Interviewer: The site on this target is a chemical puzzle. It is made of loops, rich in tryptophan and other oily side chains, with a few polar residues mixed in. Loops also expose backbone polar groups, which pay a price if they are buried without a partner. How does a small helical protein cover such a surface?

Designer: It has to satisfy two demands at once: oily contact for the rings, and polar partners for whatever backbone it buries. The target is a DUF1499 domain-containing protein from Flavobacteriaceae, and the binder is a minibinder of 64 residues. Structures and binding outcomes alike are computed here, with every verdict read from modelled complexes and none from a measurement.

Interviewer: These are the two chains at the outset.
Target sequence: MYQSEICIFLFYFKRHQNTMAKSYSEVIQLNDSFEITKQKVEEALVKSRFKGSRWVEQQQAYYSETAVTLWSWGEDILVRLQKKDEGTEVQFSSTCKLATQIIDWGKNKKNATIFVSSLHGS
Starting binder: NSPRERFKRKLRRLIKEAKKVIKMFDRKEKESRRKGDKEGVKEYALMRLNMKLHLKEFKAALAQ

Predicted structure:
């Protein structure tokens, strides 16, 4: 008898009241200095065709987003940089803008794959 | 053609395609139910619900 779309939706809605939207994160370690890494990341975001990339000084991160499609209301892209003793750490994340989106279709991970490919193909 | 009008045209196309995809998932769910494929029933029902939520958002955005 539990066949209602409403019950399935309410289950996922309750889950989202206390959690973040669907997301994927990946950490990449580069040997380059902070400044060179920042340039490479900026170029990689353009190559990845992410929109509206901007540096957010207080977070030491780039913020950008992806387009609305049939399968997604877009994702928020955040790329945080952290200086290390040797090189620079790049912390990539992709998060669905629509918190009620039940299925991301692997899009957040696909965004990471595209970014990493762009970053290494410099 | 303004950026706003281009986006509204995109929304109209997305609405049309979303309706088609919802019908497809409905057929797949019914087929899975006939086969006794309980996993398929759950998966297609979630896919259909997810696309219905997108359709609702597309329509809301178009109305603005």
């Amino acid at each position: 008898m539990y066949q209602s779309e409403i019950c399935i939706f309410l289950f996922y809605f309750k889950r989202h009241q206390n959690t973040m939207a669907k997301s994927y994160s990946e950490v990449i370690q580069l040997n380059d200095s902070f400044e060179i890494t920042k340039q490479k990341v900026e170029e990689a975001l353009v190559k990845s065709r992410f929109k509206g990339s901007r540096w957010v000084e207080q977070q030491q991160a780039y913020y950008s987003e992806t387009a609305v499609t049939l399968w997604s209301w877009g994702e928020d892209i955040l790329v945080r940089l952290q200086k290390k003793d040797e090189g620079t750490e790049v912390q990539f994340s992709s998060t669905c803008k629509l918190a009620t989106q039940i299925i991301d279709w692997g899009k957040n991970k696909k965004n990471a794959t595209i970014f990493v490919s762009s970053l290494h193909g410099s | 053609n303004s950026p706003r009008e281009r986006f509204k045209r995109k929304l109209r196309r997305l609405i049309k395609e979303a309706k088609k995809v919802i019908k497809m998932f409905d057929r797949k769910e019914k087929e899975s139910r006939r086969k006794g494929d309980k996993e398929g029933v759950k998966e297609y029902a979630l896919m259909r619900l997810n696309m219905k939520l997108h359709l609702k958002e597309f329509k809301a955005a178009l109305a603005q």

Designer: The starting binder has no predicted pose that can be trusted, so its contacts can't be described. It is the first incumbent.

Interviewer: The first step is phenylalanine 7 to tryptophan, early in the first helix. Is it an upgrade over the incumbent for binding?

Designer: What Phe7 touches is unknown, for want of a reliable pose. Yes, the mutation is a predicted upgrade, and it is carried forward. Trp7 now sits against Val68 and Trp73 of the target. A likely reason is that the larger aromatic surface suits this oily patch.

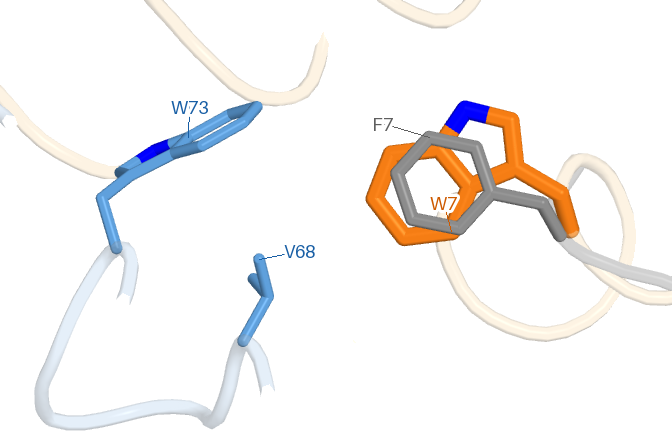
Close-up of phenylalanine 7 to tryptophan, with the old side chain gray, the new one orange, and the target's Val68 and Trp73 blue. Throughout, dashed lines are the polar contacts of just the one model drawn; some don't hold up in repeat predictions, and the text doesn't count them.

Interviewer: Next, lysine 20 to tyrosine, further along the first helix. Does the binder attach to the target better than before?

Designer: Lys20 has no steady partner on the target. No, the predicted attachment is about as before, so the incumbent stays. Tyr20 does reach the target's Gln3 and Ile6, but that added contact brings no clear predicted gain. Perhaps this edge of the interface matters little.

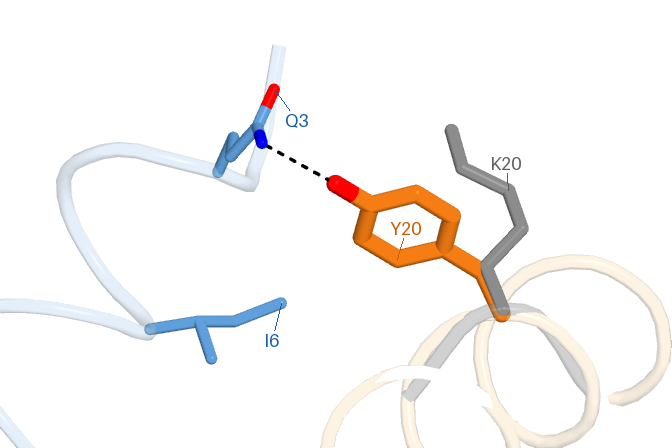
Lysine 20 to tyrosine, shown with the target's Gln3 and Ile6.

Interviewer: Now two mutations together: valine 21 to tryptophan and, on the second helix, glutamate 43 to phenylalanine. If the binder carried both, would its binding get stronger?

Designer: Val21 rests on the target's Trp71, while Glu43 only grazes Phe13. No, binding is predicted to weaken, and the incumbent stays. Trp21 keeps Trp71 and adds Ile6 and Leu70, and Phe43 meets Leu10. Elsewhere, though, the binder's Asn50 loses its hydrogen bond to the backbone of Ile102 and its contact with Ile103. The added bulk may disturb that polar contact, but the pair doesn't show which mutation is responsible.

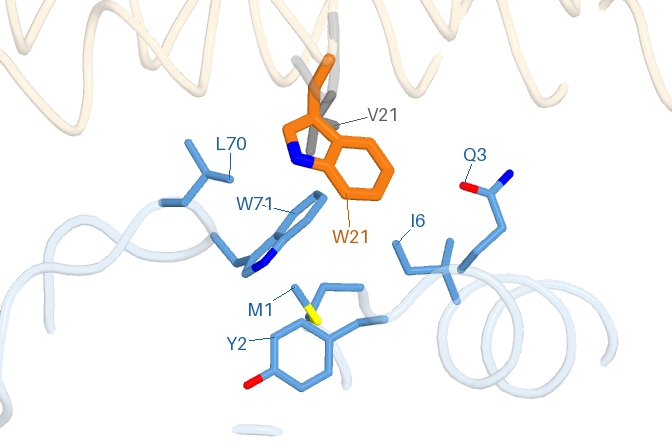
Valine 21 to tryptophan, shown with target residues including Ile6, Leu70 and Trp71.

Interviewer: Another pair on the second helix: methionine 51 to tyrosine and histidine 54 to isoleucine. An upgrade over the incumbent?

Designer: Met51 lies on Leu70 and Trp71. His54 touches Trp71, Trp73 and Gln101, and its side chain hydrogen-bonds to the backbone of Trp71. No, the pair is a large predicted downgrade and is dropped. No reliable pose remains, so there are no new contacts to read. Isoleucine can't make the hydrogen bond that His54 makes, which may contribute, but Tyr51 could be equally at fault.

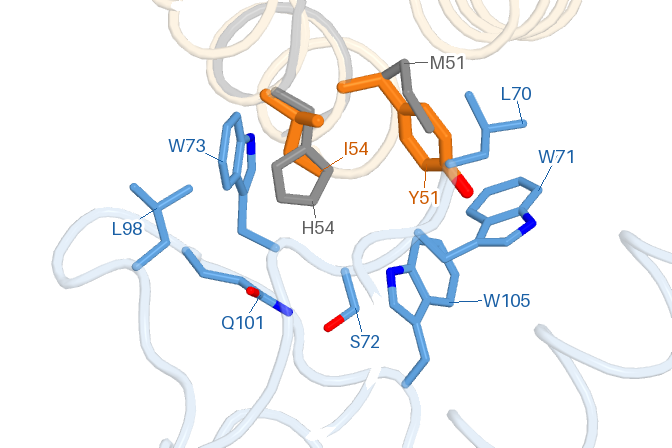
Methionine 51 to tyrosine and histidine 54 to isoleucine, shown with target residues including Leu70, Trp71, Trp73 and Gln101.

Interviewer: Then methionine 47 to arginine with glutamate 57 to glutamine, both on the second helix. Does the binder hold the target better with them?

Designer: Met47 touches Leu10 and Trp105 of the target, and Glu57 touches Trp73 and Leu98. No, the predicted hold is about the same, and neither mutation is kept. Arg47 stays on Trp105 but gives up Leu10, while Gln57 keeps both of its neighbors. The long arginine side chain can evidently still lie against a ring, though any separate effects of the two mutations are hidden here.

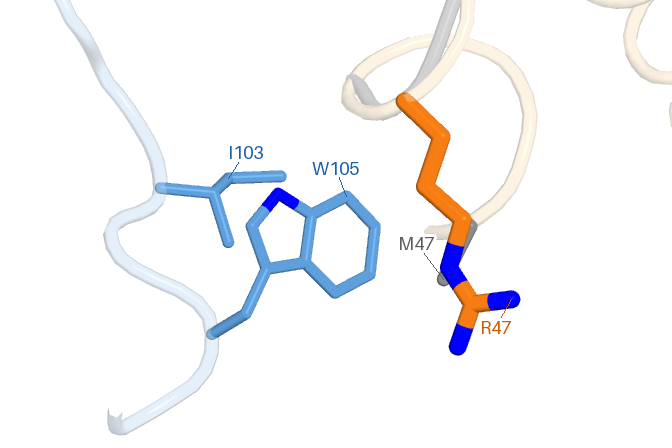
Methionine 47 to arginine, shown with the target's Ile103 and Trp105.

Interviewer: Phenylalanine 25 to arginine, toward the end of the first helix. Would binding get stronger?

Designer: Phe25 packs against the target's Trp71. No, it is predicted to weaken greatly, so phenylalanine stays. The model no longer settles on a dependable pose. The likely reason is that a charged side chain is a poor substitute for an aromatic one in oily surroundings.

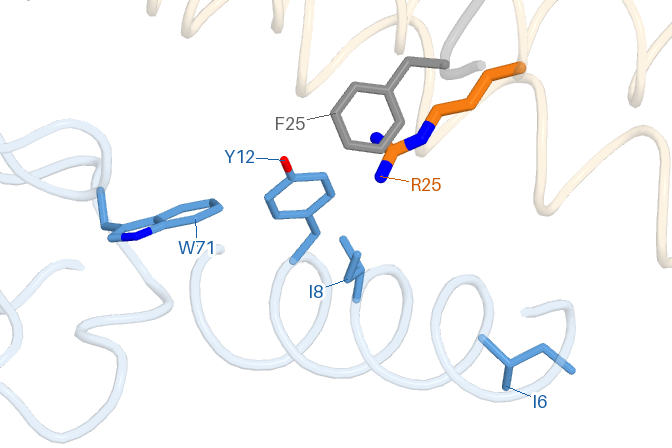
Phenylalanine 25 to arginine, shown with the target's Ile6, Ile8, Tyr12 and Trp71.

Interviewer: Two more on the second helix: tyrosine 44 to phenylalanine, and alanine 61 to valine near its far end. Is the pair an upgrade?

Designer: Tyr44 makes only slight contact with Leu10, and Ala61 sits on Trp73. No, together they are a predicted downgrade, and the incumbent is unchanged. Phe44 now packs more fully on Leu10, and Val61 remains on Trp73. The contacts don't explain the loss, and neither mutation can be singled out.

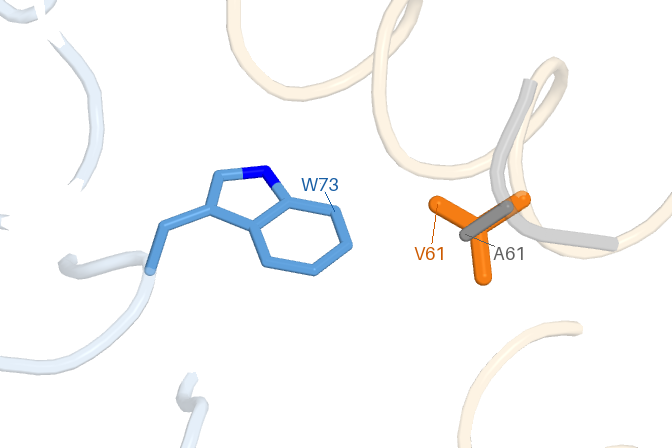
Alanine 61 to valine, shown with the target's Trp73.

Interviewer: Leucine 53 to methionine and phenylalanine 58 to tryptophan, made together. Does the binder attach better afterwards?

Designer: Leu53 contacts Ile102 of the target, and Phe58 contacts Trp73. No, it is predicted to attach far less well, and both mutations are dropped. The pose is no longer reliable. All four side chains are oily, so a loss of oily character isn't the cause. Fit may be, but the pair leaves that open.

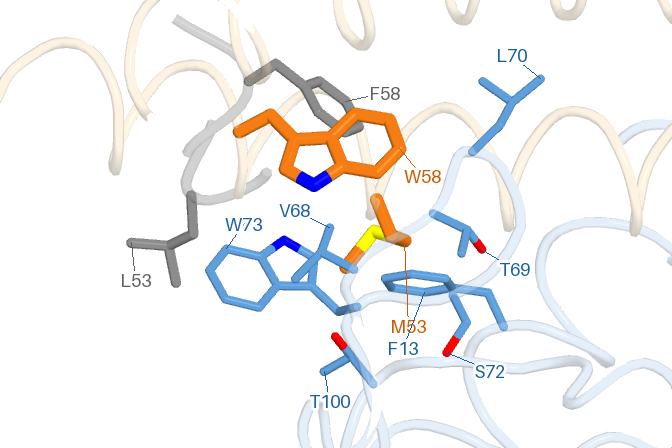
Leucine 53 to methionine and phenylalanine 58 to tryptophan, shown with target residues including Leu70 and Trp73.

Interviewer: Back to position 21, with valine 21 to phenylalanine alone. If the binder carried it, would binding get stronger?

Designer: Val21 still rests on Trp71 in the incumbent. No, binding is predicted to become much weaker, and valine stays. This time the trustworthy pose is lost altogether. With tryptophan also failing here, though alongside a second mutation, the likely reading is that a large ring is too big for this spot.

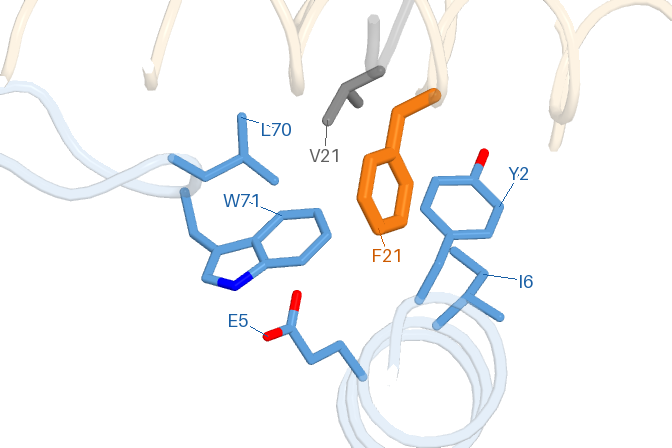
Valine 21 to phenylalanine, shown with target residues including Ile6, Leu70 and Trp71.

Interviewer: Now asparagine 50 to glutamine and histidine 54 to asparagine, in the middle of the second helix. Is this an upgrade over the incumbent?

Designer: The side chain of Asn50 hydrogen-bonds to the backbone of Ile102 and Ile103 and packs on Ile103. His54 bonds to the backbone of Trp71 and touches Trp71, Trp73 and Gln101. Yes, the pair is a large predicted upgrade, and both mutations are carried forward.

Gln50 bonds to the backbone of Thr100, Ile102 and Ile103, and packs on Gln101, Ile103 and Trp105. Asn54 bonds to the backbone of Leu70 and Trp71. Nearby, the binder's Phe25 moves from Trp71 to Trp105. The likely gain is polar: two amide side chains meeting more of the loop backbone. How much each contributes isn't known.

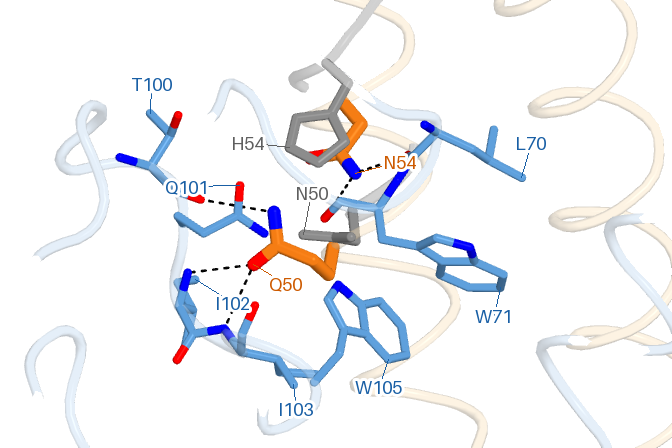
Asparagine 50 to glutamine and histidine 54 to asparagine, shown with target residues including Leu70, Trp71, Thr100, Ile102 and Ile103.

Interviewer: Glutamate 43 to methionine, this time without a partner. Does the binder attach better?

Designer: In the new incumbent, Glu43 lies against the target's Gln17. No, the predicted attachment is about as before, and glutamate stays. Met43 turns to Leu10 and Phe13, while the binder's Lys20 loses its contact with Tyr2. An oily side chain finds oily neighbors here, but without a visible payoff.

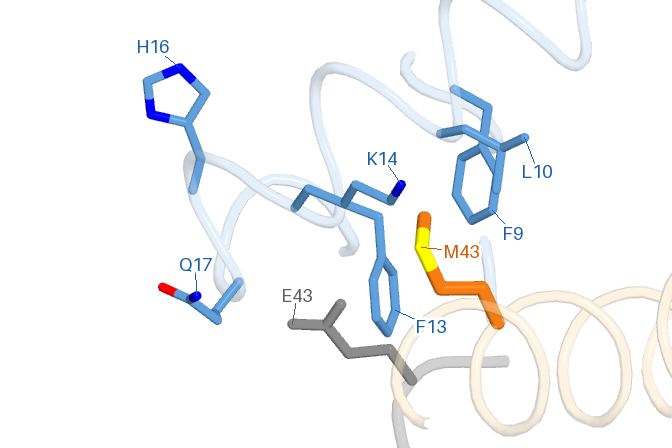
Glutamate 43 to methionine, shown with target residues including Leu10, Phe13 and Gln17.

Interviewer: Glutamate 57 to glutamine returns, now alone. Would binding get stronger?

Designer: Glu57 touches Trp73 and Leu98. Yes, binding is predicted to get stronger, and Gln57 joins the incumbent. It touches the same two residues, so the contacts don't show the cause. Removing a negative charge beside oily groups may help. The earlier test with Arg47 showed no such gain, but it was made on a different incumbent.

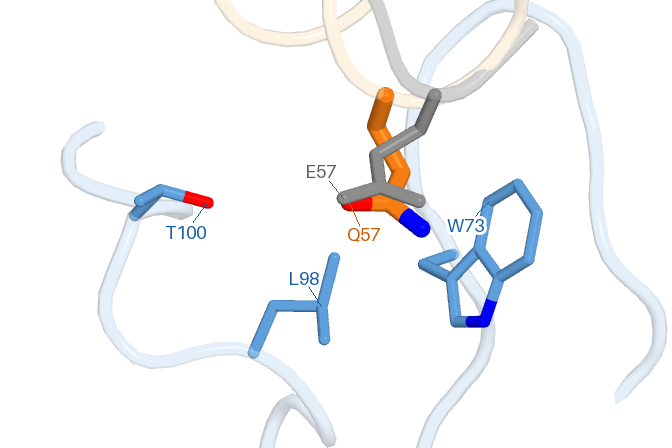
Glutamate 57 to glutamine, shown with the target's Trp73, Leu98 and Thr100.

Interviewer: Glutamate 17 to leucine, on the first helix. An upgrade?

Designer: Glu17 packs on the target's Leu70. No, it is a predicted sideways move, and the incumbent stays. Leu17 keeps Leu70, and small new contacts appear around the binder's Val21, Phe25 and Met51. Perhaps the position is too peripheral for its charge to matter much.

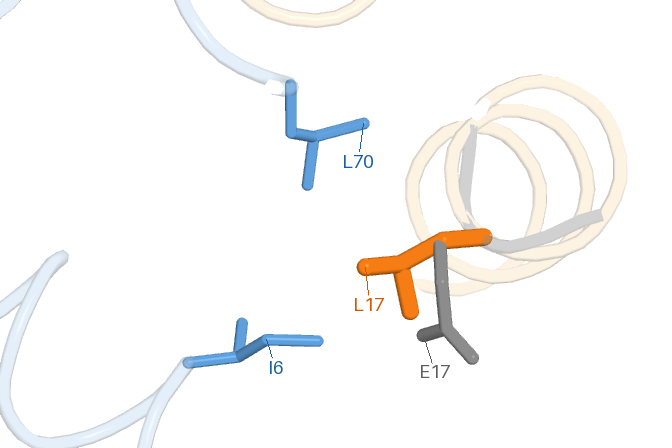
Glutamate 17 to leucine, shown with the target's Ile6 and Leu70.

Interviewer: Lysine 10 to asparagine, also on the first helix. Does the binder hold on better?

Designer: The side chain of Lys10 hydrogen-bonds to the backbone of Val68. No, the predicted hold is about as before, so lysine stays. Asn10 has no steady partner on the target, probably because its side chain is shorter. Losing this bond seems to cost little.

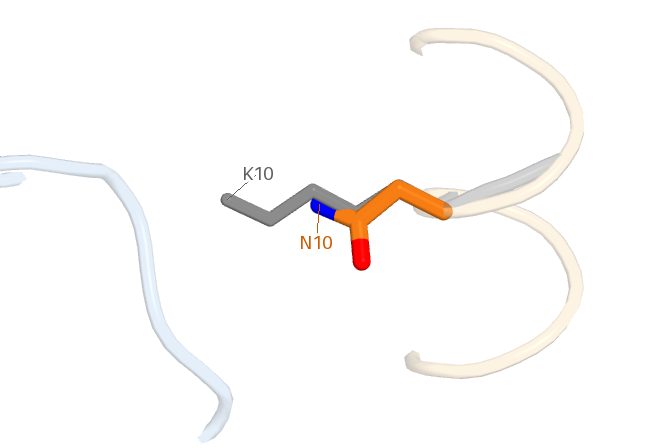
Lysine 10 to asparagine, where no target residue is close enough to be drawn.

Interviewer: Leucine 11 to methionine, right beside it. Would that strengthen binding?

Designer: Leu11 sits on Trp73. No, binding is predicted to stay about the same, and leucine is retained. Met11 also sits on Trp73. Both side chains are oily and similar in size, which probably explains the tie.

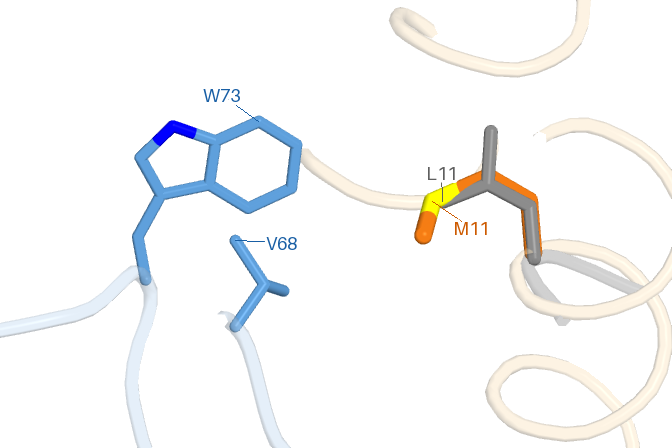
Leucine 11 to methionine, shown with the target's Val68 and Trp73.

Interviewer: Position 50 again: glutamine 50 to tyrosine. Is it an upgrade over the incumbent?

Designer: Gln50 has the three backbone hydrogen bonds, to Thr100, Ile102 and Ile103, plus its packing on Gln101, Ile103 and Trp105. No, the mutation is a large predicted downgrade, and glutamine stays. The whole pose shifts. Tyr50 packs on Phe9, Trp71, Ile103 and Trp105 but bonds only to the backbone of Ile103, and Asn54 loses its bond to Trp71. More ring contact apparently doesn't repay the lost polar contacts.

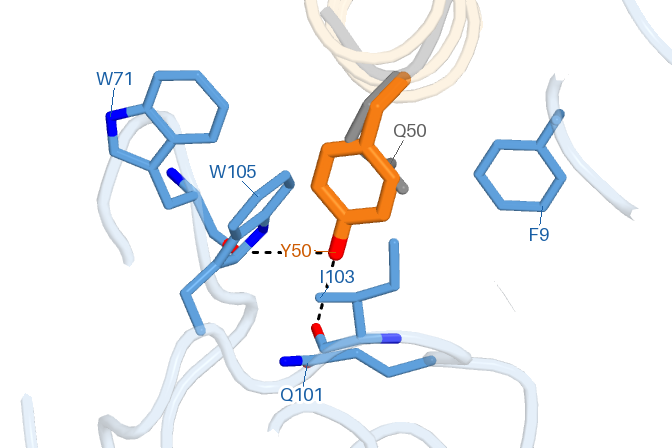
Glutamine 50 to tyrosine, shown with the target's Phe9, Trp71, Gln101, Ile103 and Trp105.

Interviewer: And glutamine 50 to isoleucine? Does the binder attach better with that?

Designer: The same Gln50 contacts are at stake. No, it is predicted to attach far less well, and glutamine remains. The pose shifts again. Ile50 packs on Trp71 and Trp105 but, having no polar group in its side chain, makes none of the hydrogen bonds. Asn54 again loses its bond to Trp71.

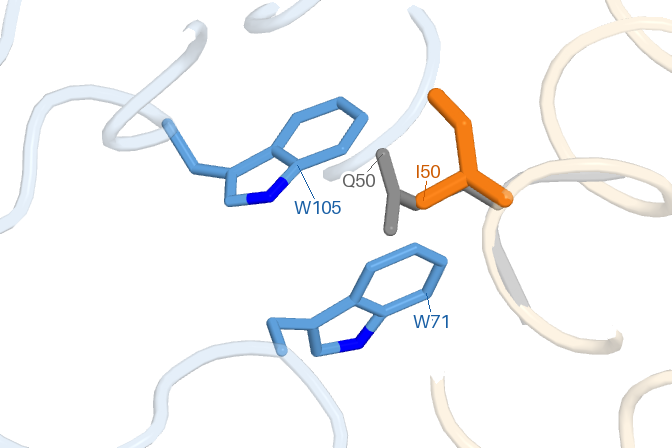
Glutamine 50 to isoleucine, shown with the target's Trp71 and Trp105.

Interviewer: Where does that leave the binder?

Designer: The best design is the incumbent with Trp7, Gln50, Asn54 and Gln57. It is predicted to bind far better than the start, and its modelled pose is now a confident one.
Final binder: NSPRERWKRKLRRLIKEAKKVIKMFDRKEKESRRKGDKEGVKEYALMRLQMKLNLKQFKAALAQ

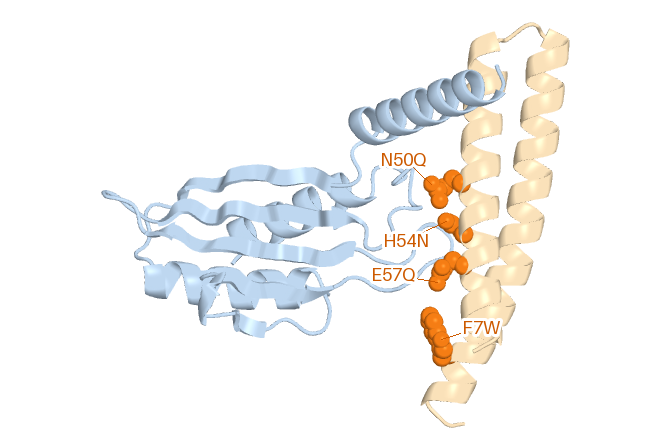
The whole final complex, with the target pale blue, the binder pale orange, and the side chains that differ from the start as orange spheres.

Interviewer: So what does this target want from a binder?

Designer: The predictions favor an oily frame around a polar center. At position 7, tryptophan is preferred to phenylalanine, against Val68 and Trp73. Position 25 wants its aromatic ring rather than arginine, and position 21 wants valine rather than a bulky ring.

At the center, position 50 favors an amide that reaches the backbone of Thr100, Ile102 and Ile103; tyrosine and isoleucine both fare badly there. Asparagine at 54 appears to suit the backbone of Leu70 and Trp71, though its gain came together with Gln50. At 57, neutral glutamine beats glutamate in the one test that isolates it.

Met51, Leu53, Phe58 and Ala61 are best left alone for now, since they were changed only in pairs that did worse. Positions 10, 11, 17, 20 and 43 tolerate the single changes tried. What to avoid is trading the central hydrogen bonds for extra oily surface, putting a charge in place of Phe25, or forcing a large ring in at 21.